Client: My target is subunit IIA of a PTS lactose/cellobiose transporter from the Terrabacteria group: MADQAGSVEELANPPYEAVSFQIISFAGTAKSCYLEAIECAKRGEDPNELIEQGDEAFRAASEAHHQALQMEAQGTLGCGLLLIHAETILISAETIKGLLPTIVELAER

My starting antibody Fv is: VH: QVQLVQSGAEVKKPGASVKVSCKAFGYTFTHHNIHWVRQAPGQGLEWVGWINPHEGITNYAQKFQGRVTMTRDTSISTAYMELSRLRSDDTAVYYCARGHQSNLVLDIWGQGTMVTVSS VL: DIQMTQSPSSVSASVGDRVTIACRASESIRKWLNWYQQRPGKAPQLLIYAASKLQSGVPSRFSGSGSGTDFTLTINSLQPEDFATYYCQQIYNLRYTFGGGTKLEIK

Predicted structure:
């Protein structure tokens, strides 16, 4: 007997899903930009446009993270592996962002 | 050269399924998302969803939830979109497009695959 | 879902004209808006991203402006190859909503 027939995805769409995808996408984009900026610096090319692009994406990820914090404070967020994954990508991007000035300086000589 | 090459046209009957392939060339397949966008004859563009080829995570438009499945095979740099329980209003050109991870734009598009659903 | 309203749905113009196409979002998408060109029988091609940044290889007669909810694509001094359909697209909420399109026809 299959009780999960029909619109099972409606029942499986947790409240944190949308904000988790926003964090995953924009934090992933920030991380990608920062890693590309490092590669530009290693080749002696100007990384600044990629750094600025990464910062724009990081701000969007941070906004989604703030929305999630507000949802949790209101008791409406919930938590699952997708949200945890999203937050780990955000932290990864933030760490690379914080190290970026040092890494670019080292890559230039 | 960076490009996406799609499988050929399909003719299907209502109630059947179709699976369209999209093979990537000239870039690291797992570094960018693959999006699917369709266009019915004489109509505008309609986003179907995306897949992250590295993780296999998907996000589908609500209209297609329960009927679409997006998969990939990273060993051959190929993404797939399967649409089930076809009906006549699913007749459209189906495009795959690369969602560039650094700016989230659809910067490289496949040539399109015409899917015709008729009795 | 974020609705994207594109206007006009069609416009007739002559080579050399200046054309303005509008796109409005139902809620703020900040600058997360793209513009695409689609010639008949072809796949869409990216023109502008982040509301105002030109994609590599796109002629400077194309420009984009706006933020928040109101956006504009401007084509200065139309060329014969510019007669196509233009789509805006928001990517802010990751459901990649397209506008309804604007068909630019030769007068």
């Amino acid at each position: 007997m299959a009780d999960q027939a029909g619109s099972v995805e409606e029942l499986a769409n947790p409240p944190y899903e949308a904000v988790s995808f926003q964090i995953i996408s924009f934090a992933g984009t920030a991380k990608s930009c920062y890693l590309e900026a490092i590669e530009c610096a290693k080749r002696g090319e100007d990384p600044n446009e990629l750094i600025e692009q990464g910062d724009e994406a990081f701000r969007a990820a941070s906004e989604a993270h703030h929305q999630a914090l507000q949802m949790e404070a209101q008791g409406t967020l919930g938590c699952g592996l997708l949200l945890i994954h999203a937050e780990t990508i955000l932290i990864s991007a933030e760490t690379i962002k914080g190290l970026l000035p040092t890494i670019v300086e080292l890559a230039e000589r | 050269q960076v490009q996406l090459v799609q499988s050929g046209a399909e003719v299907k009957k209502p109630g059947a399924s179709v699976k369209v392939s999209c093979k990537a060339f000239g870039y690291t397949f797992t570094h960018h998302n693959i999006h699917w966008v369709r266009q019915a004859p004489g109509q505008g563009l309609e986003w179907v969803g995306w897949i992250n080829p590295h993780e296999g995570i998907t996000n589908y438009a609500q209209k297609f939830q329960g009927r679409v499945t997006m998969t990939r095979d990273t060993s051959i740099s190929t993404a797939y979109m399967e649409l089930s329980r076809l009906r006549s209003d699913d007749t459209a050109v189906y495009y795959c497009a690369r969602g560039h991870q650094s700016n989230l734009v659809l910067d490289i598009w496949g040539q399109g695959t015409m899917v015709t659903v008729s009795s | 879902d974020i609705q994207m309203t594109q206007s006009p749905s069609s416009v007739s113009a002559s080579v050399g004209d200046r054309v303005t196409i509008a796109c409005r979002a139902s809620e703020s998408i900040r600058k997360w808006l793209n513009w695409y060109q689609q010639r008949p029988g072809k796949a869409p091609q990216l023109l502008i991203y982040a509301a105002s940044k030109l994609q590599s290889g796109v002629p400077s007669r194309f420009s984009g402006s706006g933020s928040g909810t109101d956006f504009t694509l401007t084509i200065n001094s139309l060329q014969p190859e510019d007669f196509a359909t233009y789509y805006c697209q928001q990517i802010y909420n990751l459901r990649y909503t397209f506008g309804g399109g604007t068909k630019l026809e030769i007068k």

Where do they meet?

Consultant: On a largely helical surface. Target F21 and F26 offer aromatic rings to pack against, while target E36, E56 and E63 supply acidic groups. Numbering runs sequentially along each chain. All structures and binding changes here are computed rather than measured, with each variant judged by how a structure prediction model rates its interface.

Client: What does light Y49R do?

Consultant: This framework tyrosine only grazes target Q53. The edit is computed to be unfavorable. The model cannot place the variant reliably, so the contacts offer no explanation.

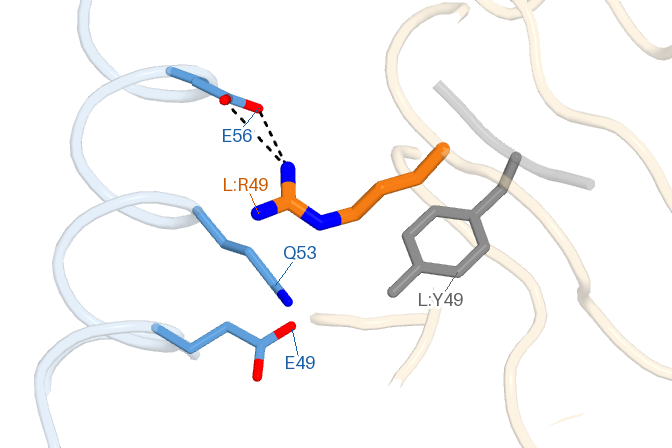
Light Y49R near target E49, Q53 and E56, with the old side chain gray, the new one orange and target residues blue. In every panel, a dashed line is a polar contact in that particular model; only those that persist from model to model count as bonds in the text.

Client: And light R30S?

Consultant: Light R30, in CDR-L1, forms a salt bridge with target E63. Computed binding goes down with serine. No dependable pose emerges, but a short, neutral side chain cannot keep that charge pair, which may be the cost.

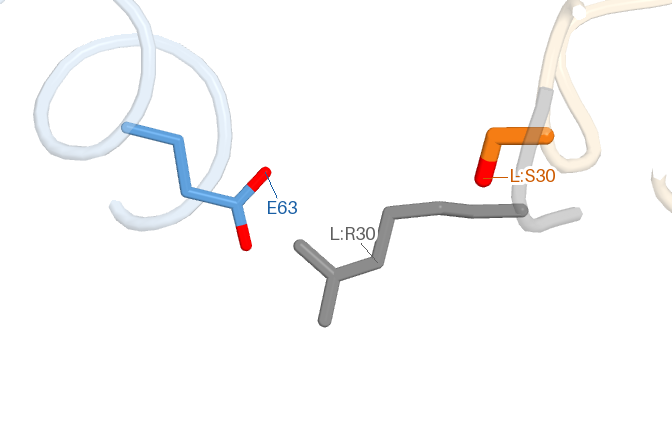
Light R30S beside target E63.

Client: What about heavy S102R?

Consultant: This CDR-H3 serine hydrogen bonds to target S32 and E36 and has a backbone hydrogen bond with target Q53. Arginine is predicted to boost binding greatly, making this the best design so far. It keeps the backbone bond, gives up the other two and packs against target C33, while light W32 loses its packing on target E56. Longer reach and a positive charge near acidic target E36 plausibly help, although this pose shows no salt bridge there.

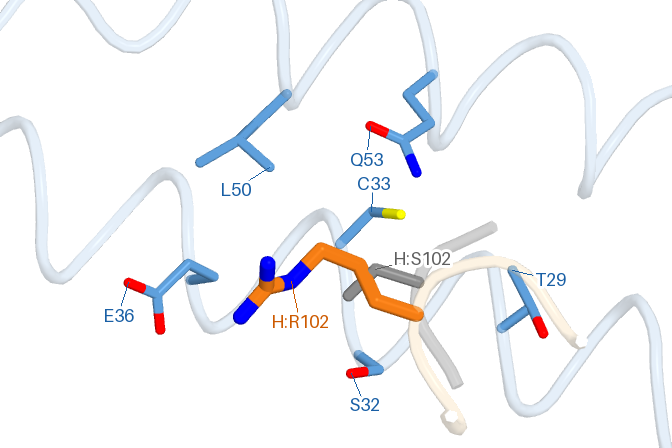
Heavy S102R among target T29, S32, C33, E36, L50 and Q53.

Client: With that arginine carried forward, how does heavy Q101P fare?

Consultant: The neighboring glutamine rests against target S32 and makes a backbone hydrogen bond with target T29. Proline is predicted to be very damaging. The resulting pose is uncertain, but proline lacks an amide hydrogen and restricts the backbone, so it may disturb how CDR-H3 meets the helix.

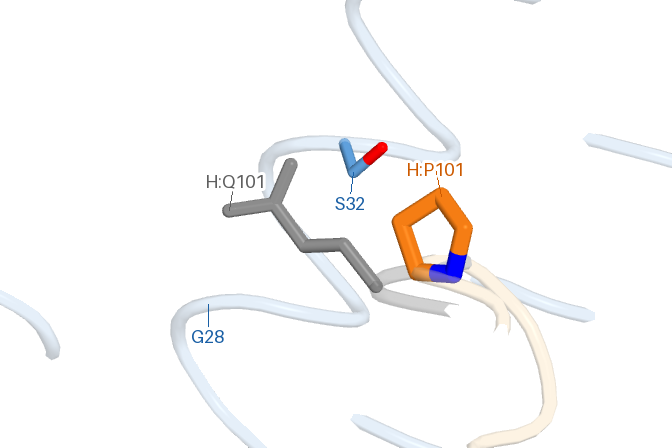
Heavy Q101P with target G28 and S32.

Client: What happens with light R95A?

Consultant: Light R95, in CDR-L3, has no consistent contact with the target. The edit is computed to be favorable and joins the best design so far. Alanine makes no lasting contact either, so any benefit is probably indirect, perhaps through how the loop settles.

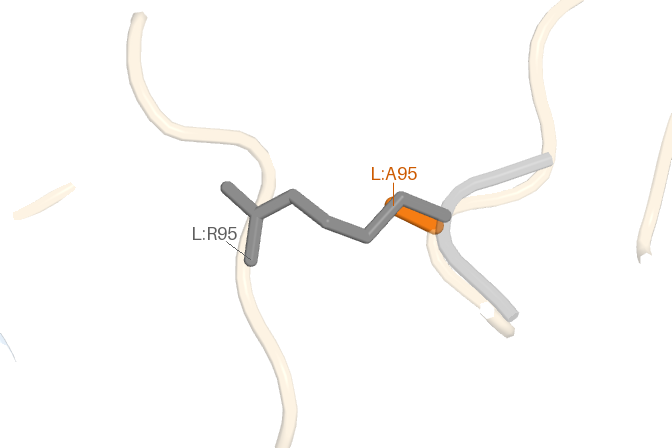
Light R95A, with no target residue close enough to draw.

Client: And light Y49V on that background?

Consultant: The tyrosine still just brushes target Q53. With valine, computed binding goes down sharply. Valine finds no stable contact, and light Y92 comes off target F26, though heavy I57 gains packing on target F21. Since arginine also falls short here, the tyrosine ring may support the surrounding loops.

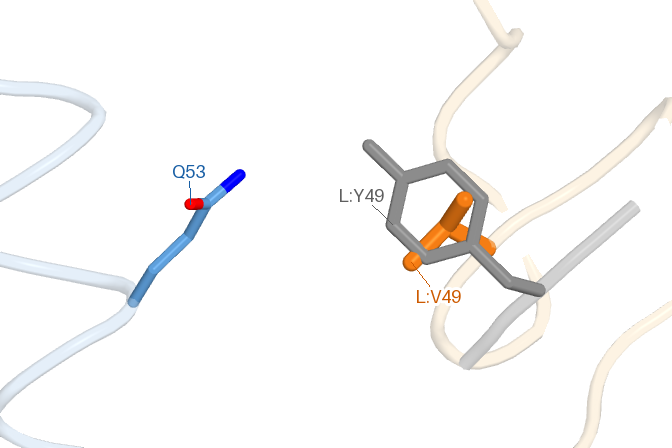
Light Y49V near target Q53.

Client: How about heavy N59M?

Consultant: This CDR-H2 asparagine lies against target F21. The variant is inferior by the score. Methionine touches the same ring, heavy I57 joins it, and light K53 gains a salt bridge with target E49. Those additions leave the decline unexplained.

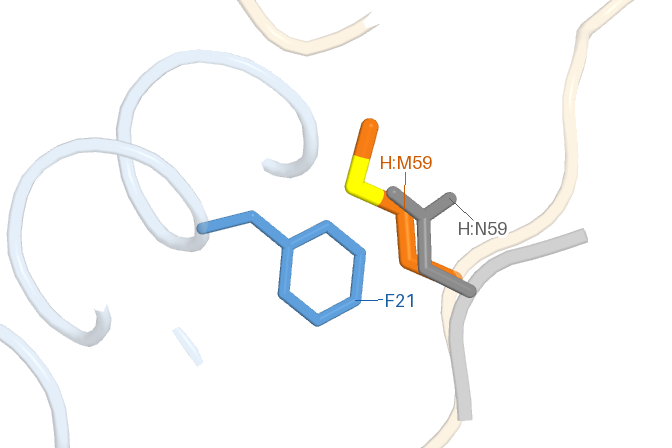
Heavy N59M beside target F21.

Client: What does light W32L do?

Consultant: In the best design so far, this CDR-L1 tryptophan spreads across target F26, E56, A57 and A60. Leucine is predicted to diminish binding severely. It retains only target F26, which light Y92 stops touching, while heavy Q101 picks up target G28. Leucine is hydrophobic but probably too small to cover the patch.

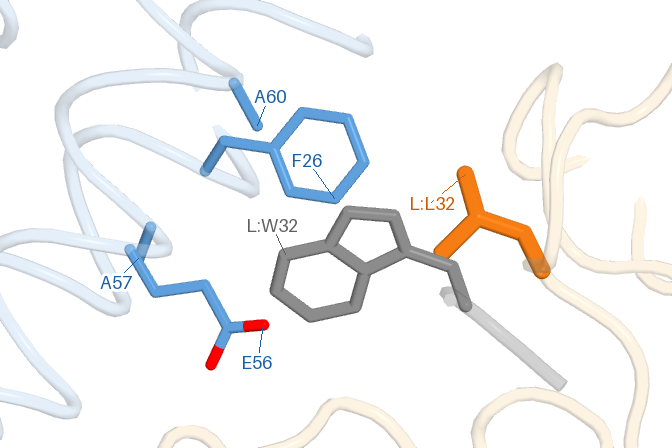
Light W32L with target F26, E56, A57 and A60.

Client: And heavy L104I?

Consultant: Heavy L104, in CDR-H3, nestles against target S25 and F26. The edit is computed to be strongly unfavorable, and there is no trustworthy pose to inspect. Isoleucine has the same size but branches nearer the backbone, which suggests that shape matters at this spot.

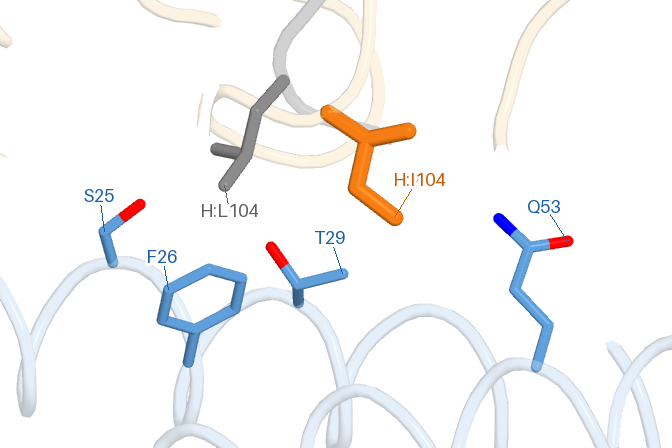
Heavy L104I among target S25, F26, T29 and Q53.

Client: What about light W32Y?

Consultant: This swaps the tryptophan covering target F26, E56, A57 and A60 for a single aromatic ring. Computed binding goes down. Tyrosine holds target F26 and A60 but misses the others. The penalty is milder than with leucine, consistent with a flat ring preserving more of the coverage.

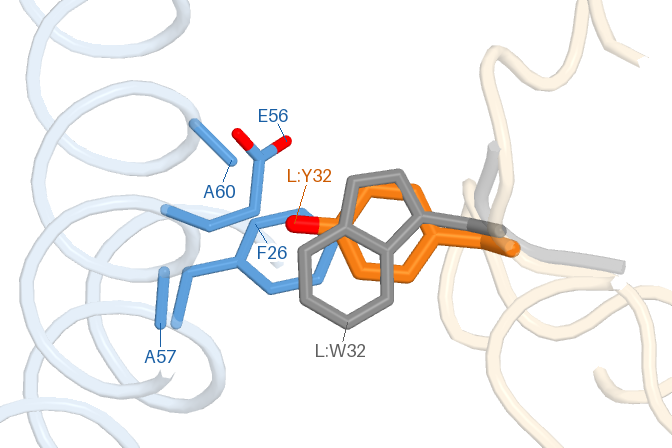
Light W32Y with target F26, E56, A57 and A60.

Client: And light W32R?

Consultant: The tryptophan's patch includes acidic target E56 alongside the nonpolar F26, A57 and A60. Arginine is predicted to be highly damaging. The model settles on no reliable arrangement, but a possible charge pair seems a poor substitute for broad ring packing.

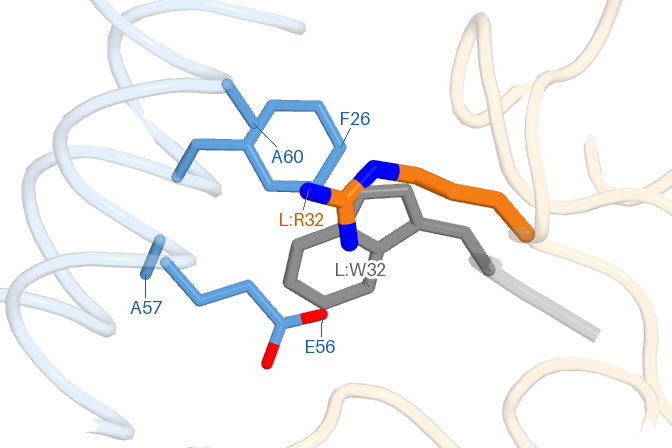
Light W32R with target F26, E56, A57 and A60.

Client: How does heavy T58V compare?

Consultant: This CDR-H2 threonine has only a glancing contact with target F21. Valine is predicted to be tolerated, with essentially no change, so threonine stays. Valine is similar in shape and just as peripheral, suggesting that the hydroxyl contributes little.

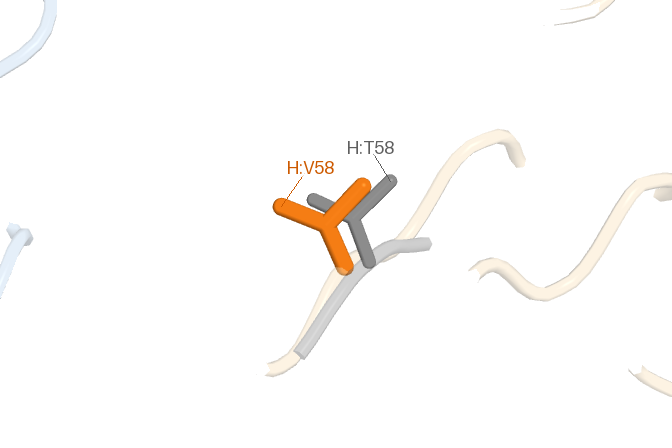
Heavy T58V, with no target residue near enough to show.

Client: What happens with light L94A?

Consultant: This CDR-L3 leucine contacts target F21, Q22, S25 and F26. Alanine is predicted to be advantageous and enters the best design so far. It merely skims target A18 and F21, but hydrogen bonds appear between heavy Q62 and target N13 and between light Y96 and target S25. Removing bulk may let the Fv seat itself so that those polar groups meet.

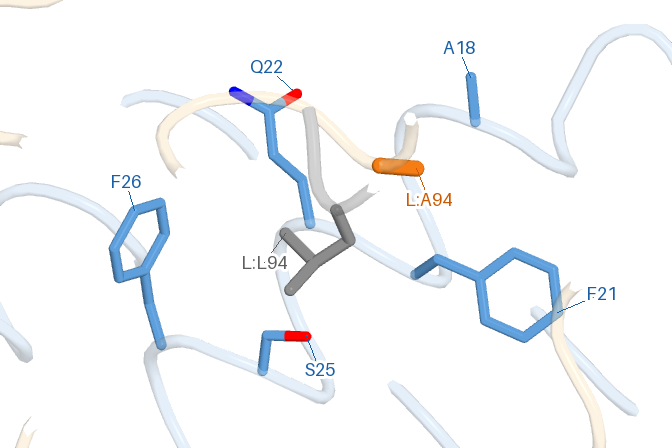
Light L94A among target A18, F21, Q22, S25 and F26.

Client: From there, what does light W32V do?

Consultant: The tryptophan still spans target F26, E56, A57 and A60. The variant is far inferior by the score. Valine reaches only target F26, light Y92 loses that same ring, and light Y96 loses its bond to target S25. As with leucine, a smaller aliphatic group seems to leave the patch uncovered and unsettle CDR-L3.

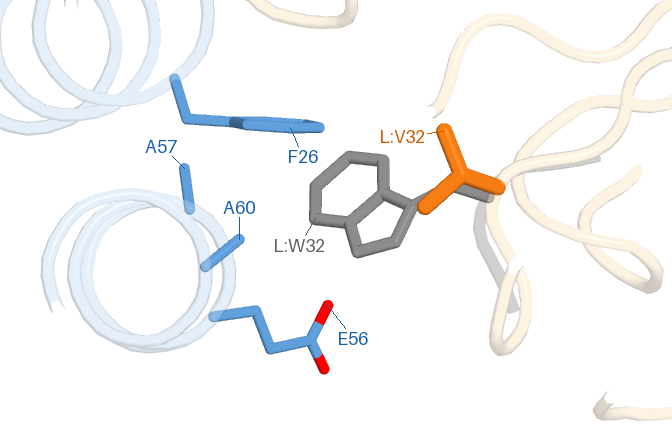
Light W32V with target F26, E56, A57 and A60.

Client: And heavy N103D?

Consultant: This CDR-H3 asparagine lightly touches target T29 and Q53. Computed binding stays about level, and the edit is not kept. Aspartate packs against target S25 and hydrogen bonds to it, and light K53 forms a salt bridge with target E56. Heavy R102, however, loses packing it has on target L50 in the best design so far, so the changes may cancel.

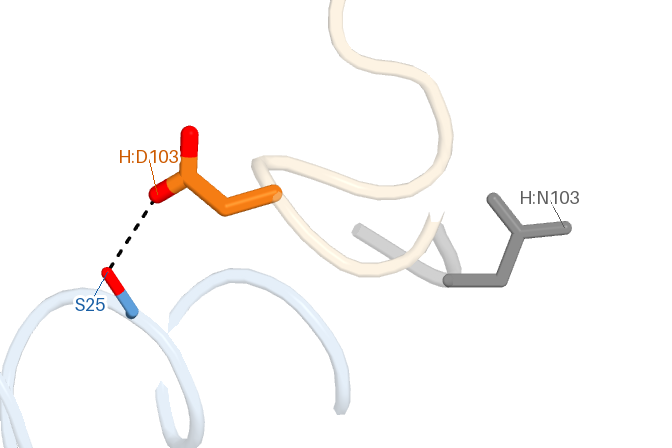
Heavy N103D near target S25, with the old binder laid onto the new pose.

Client: What about heavy E55Y?

Consultant: This CDR-H2 glutamate both hydrogen bonds to and leans on target H85. The edit is computed to be neutral, so glutamate remains. Tyrosine keeps the packing without the bond. Elsewhere, light K53 pairs with target E56 and light I91 meets target F26, while heavy L104 and light Y96 lose their contacts with target S25 and light Y92 loses its bond to target E63. It looks like a roughly even trade.

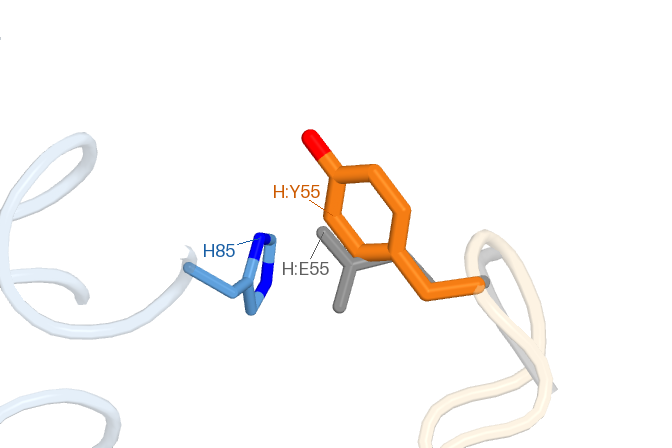
Heavy E55Y beside target H85.

Client: How does light A94I fare?

Consultant: The alanine is only just in reach of target A18 and F21. Isoleucine is predicted to diminish binding. It packs against both, and heavy I57 gains target F21, but the bond from heavy Q62 to target N13 disappears. Leucine also lacks that bond, so bulk here may hold the Fv out of its preferred position.

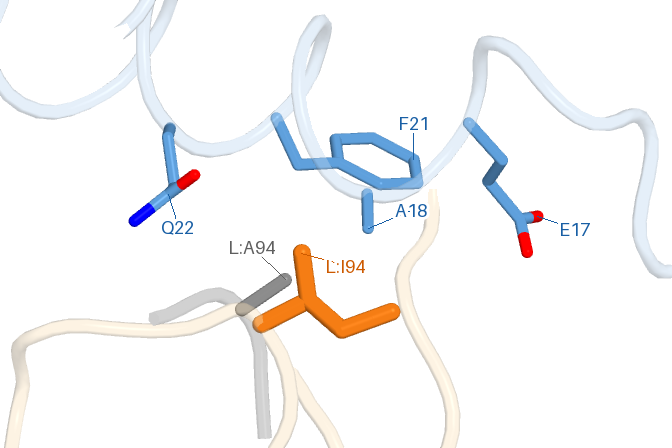
Light A94I among target E17, A18, F21 and Q22.

Client: And light Y96L?

Consultant: This CDR-L3 tyrosine hydrogen bonds to target S25. Computed binding goes down steeply with leucine. It makes no persistent target contact, and heavy R102 slips off target L50. Both the hydroxyl and the ring that positions it may matter, and this variant cannot separate them.

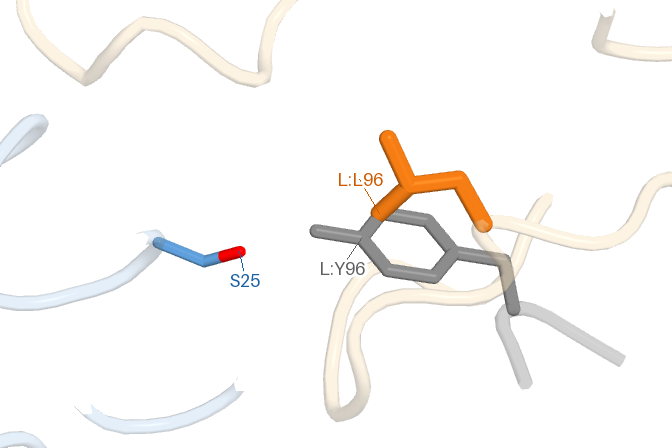
Light Y96L beside target S25.

Client: Which design ranks highest overall?

Consultant: The one carrying heavy S102R, light R95A and light L94A: VH: QVQLVQSGAEVKKPGASVKVSCKAFGYTFTHHNIHWVRQAPGQGLEWVGWINPHEGITNYAQKFQGRVTMTRDTSISTAYMELSRLRSDDTAVYYCARGHQRNLVLDIWGQGTMVTVSS VL: DIQMTQSPSSVSASVGDRVTIACRASESIRKWLNWYQQRPGKAPQLLIYAASKLQSGVPSRFSGSGSGTDFTLTINSLQPEDFATYYCQQIYNAAYTFGGGTKLEIK

It is far superior to the start by the score, and its interface is predicted with confidence.

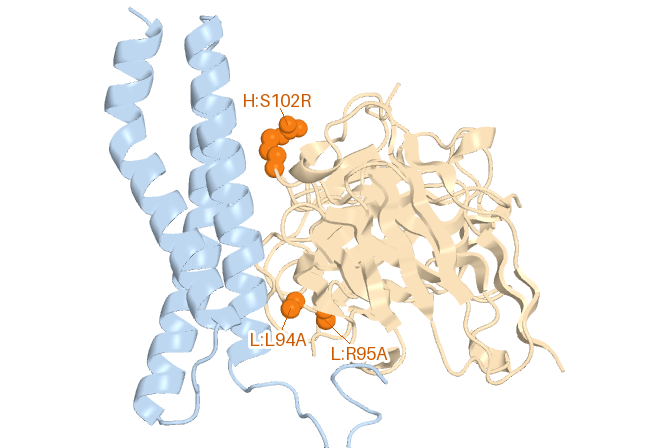
The whole final complex, with the target pale blue, the binder pale orange and the side chains that differ from the start as orange spheres.

Client: So what does this target want from a binder?

Consultant: In CDR-H3, the predictions favor a long, positive side chain at heavy 102. In the final model, that arginine forms a salt bridge with target E36, packs against target L50 and keeps its backbone bond with target Q53. Around it, they prefer glutamine to proline at heavy 101, and leucine to isoleucine at heavy 104, against target S25 and F26. In CDR-H2, heavy W50 and N59 cover target F21, although the tryptophan is never varied.

On the light chain, they favor tryptophan's broad ring at 32 over the target F26 patch, arginine at 30 opposite target E63, and tyrosine at 96 for target S25. They also favor keeping the framework tyrosine at light 49, despite its marginal contact, and having small alanines at light 94 and 95.

The predictions argue against shrinking or replacing the aromatics at light 32, 49 and 96, removing the charge at light 30, adding bulk at light 94 or putting methionine at heavy 59. Heavy 55, 58 and 103 each accept the one alternative tried, without gain. Extra contacts alone are a poor guide here, since a side chain can touch more of the target and still lower predicted binding.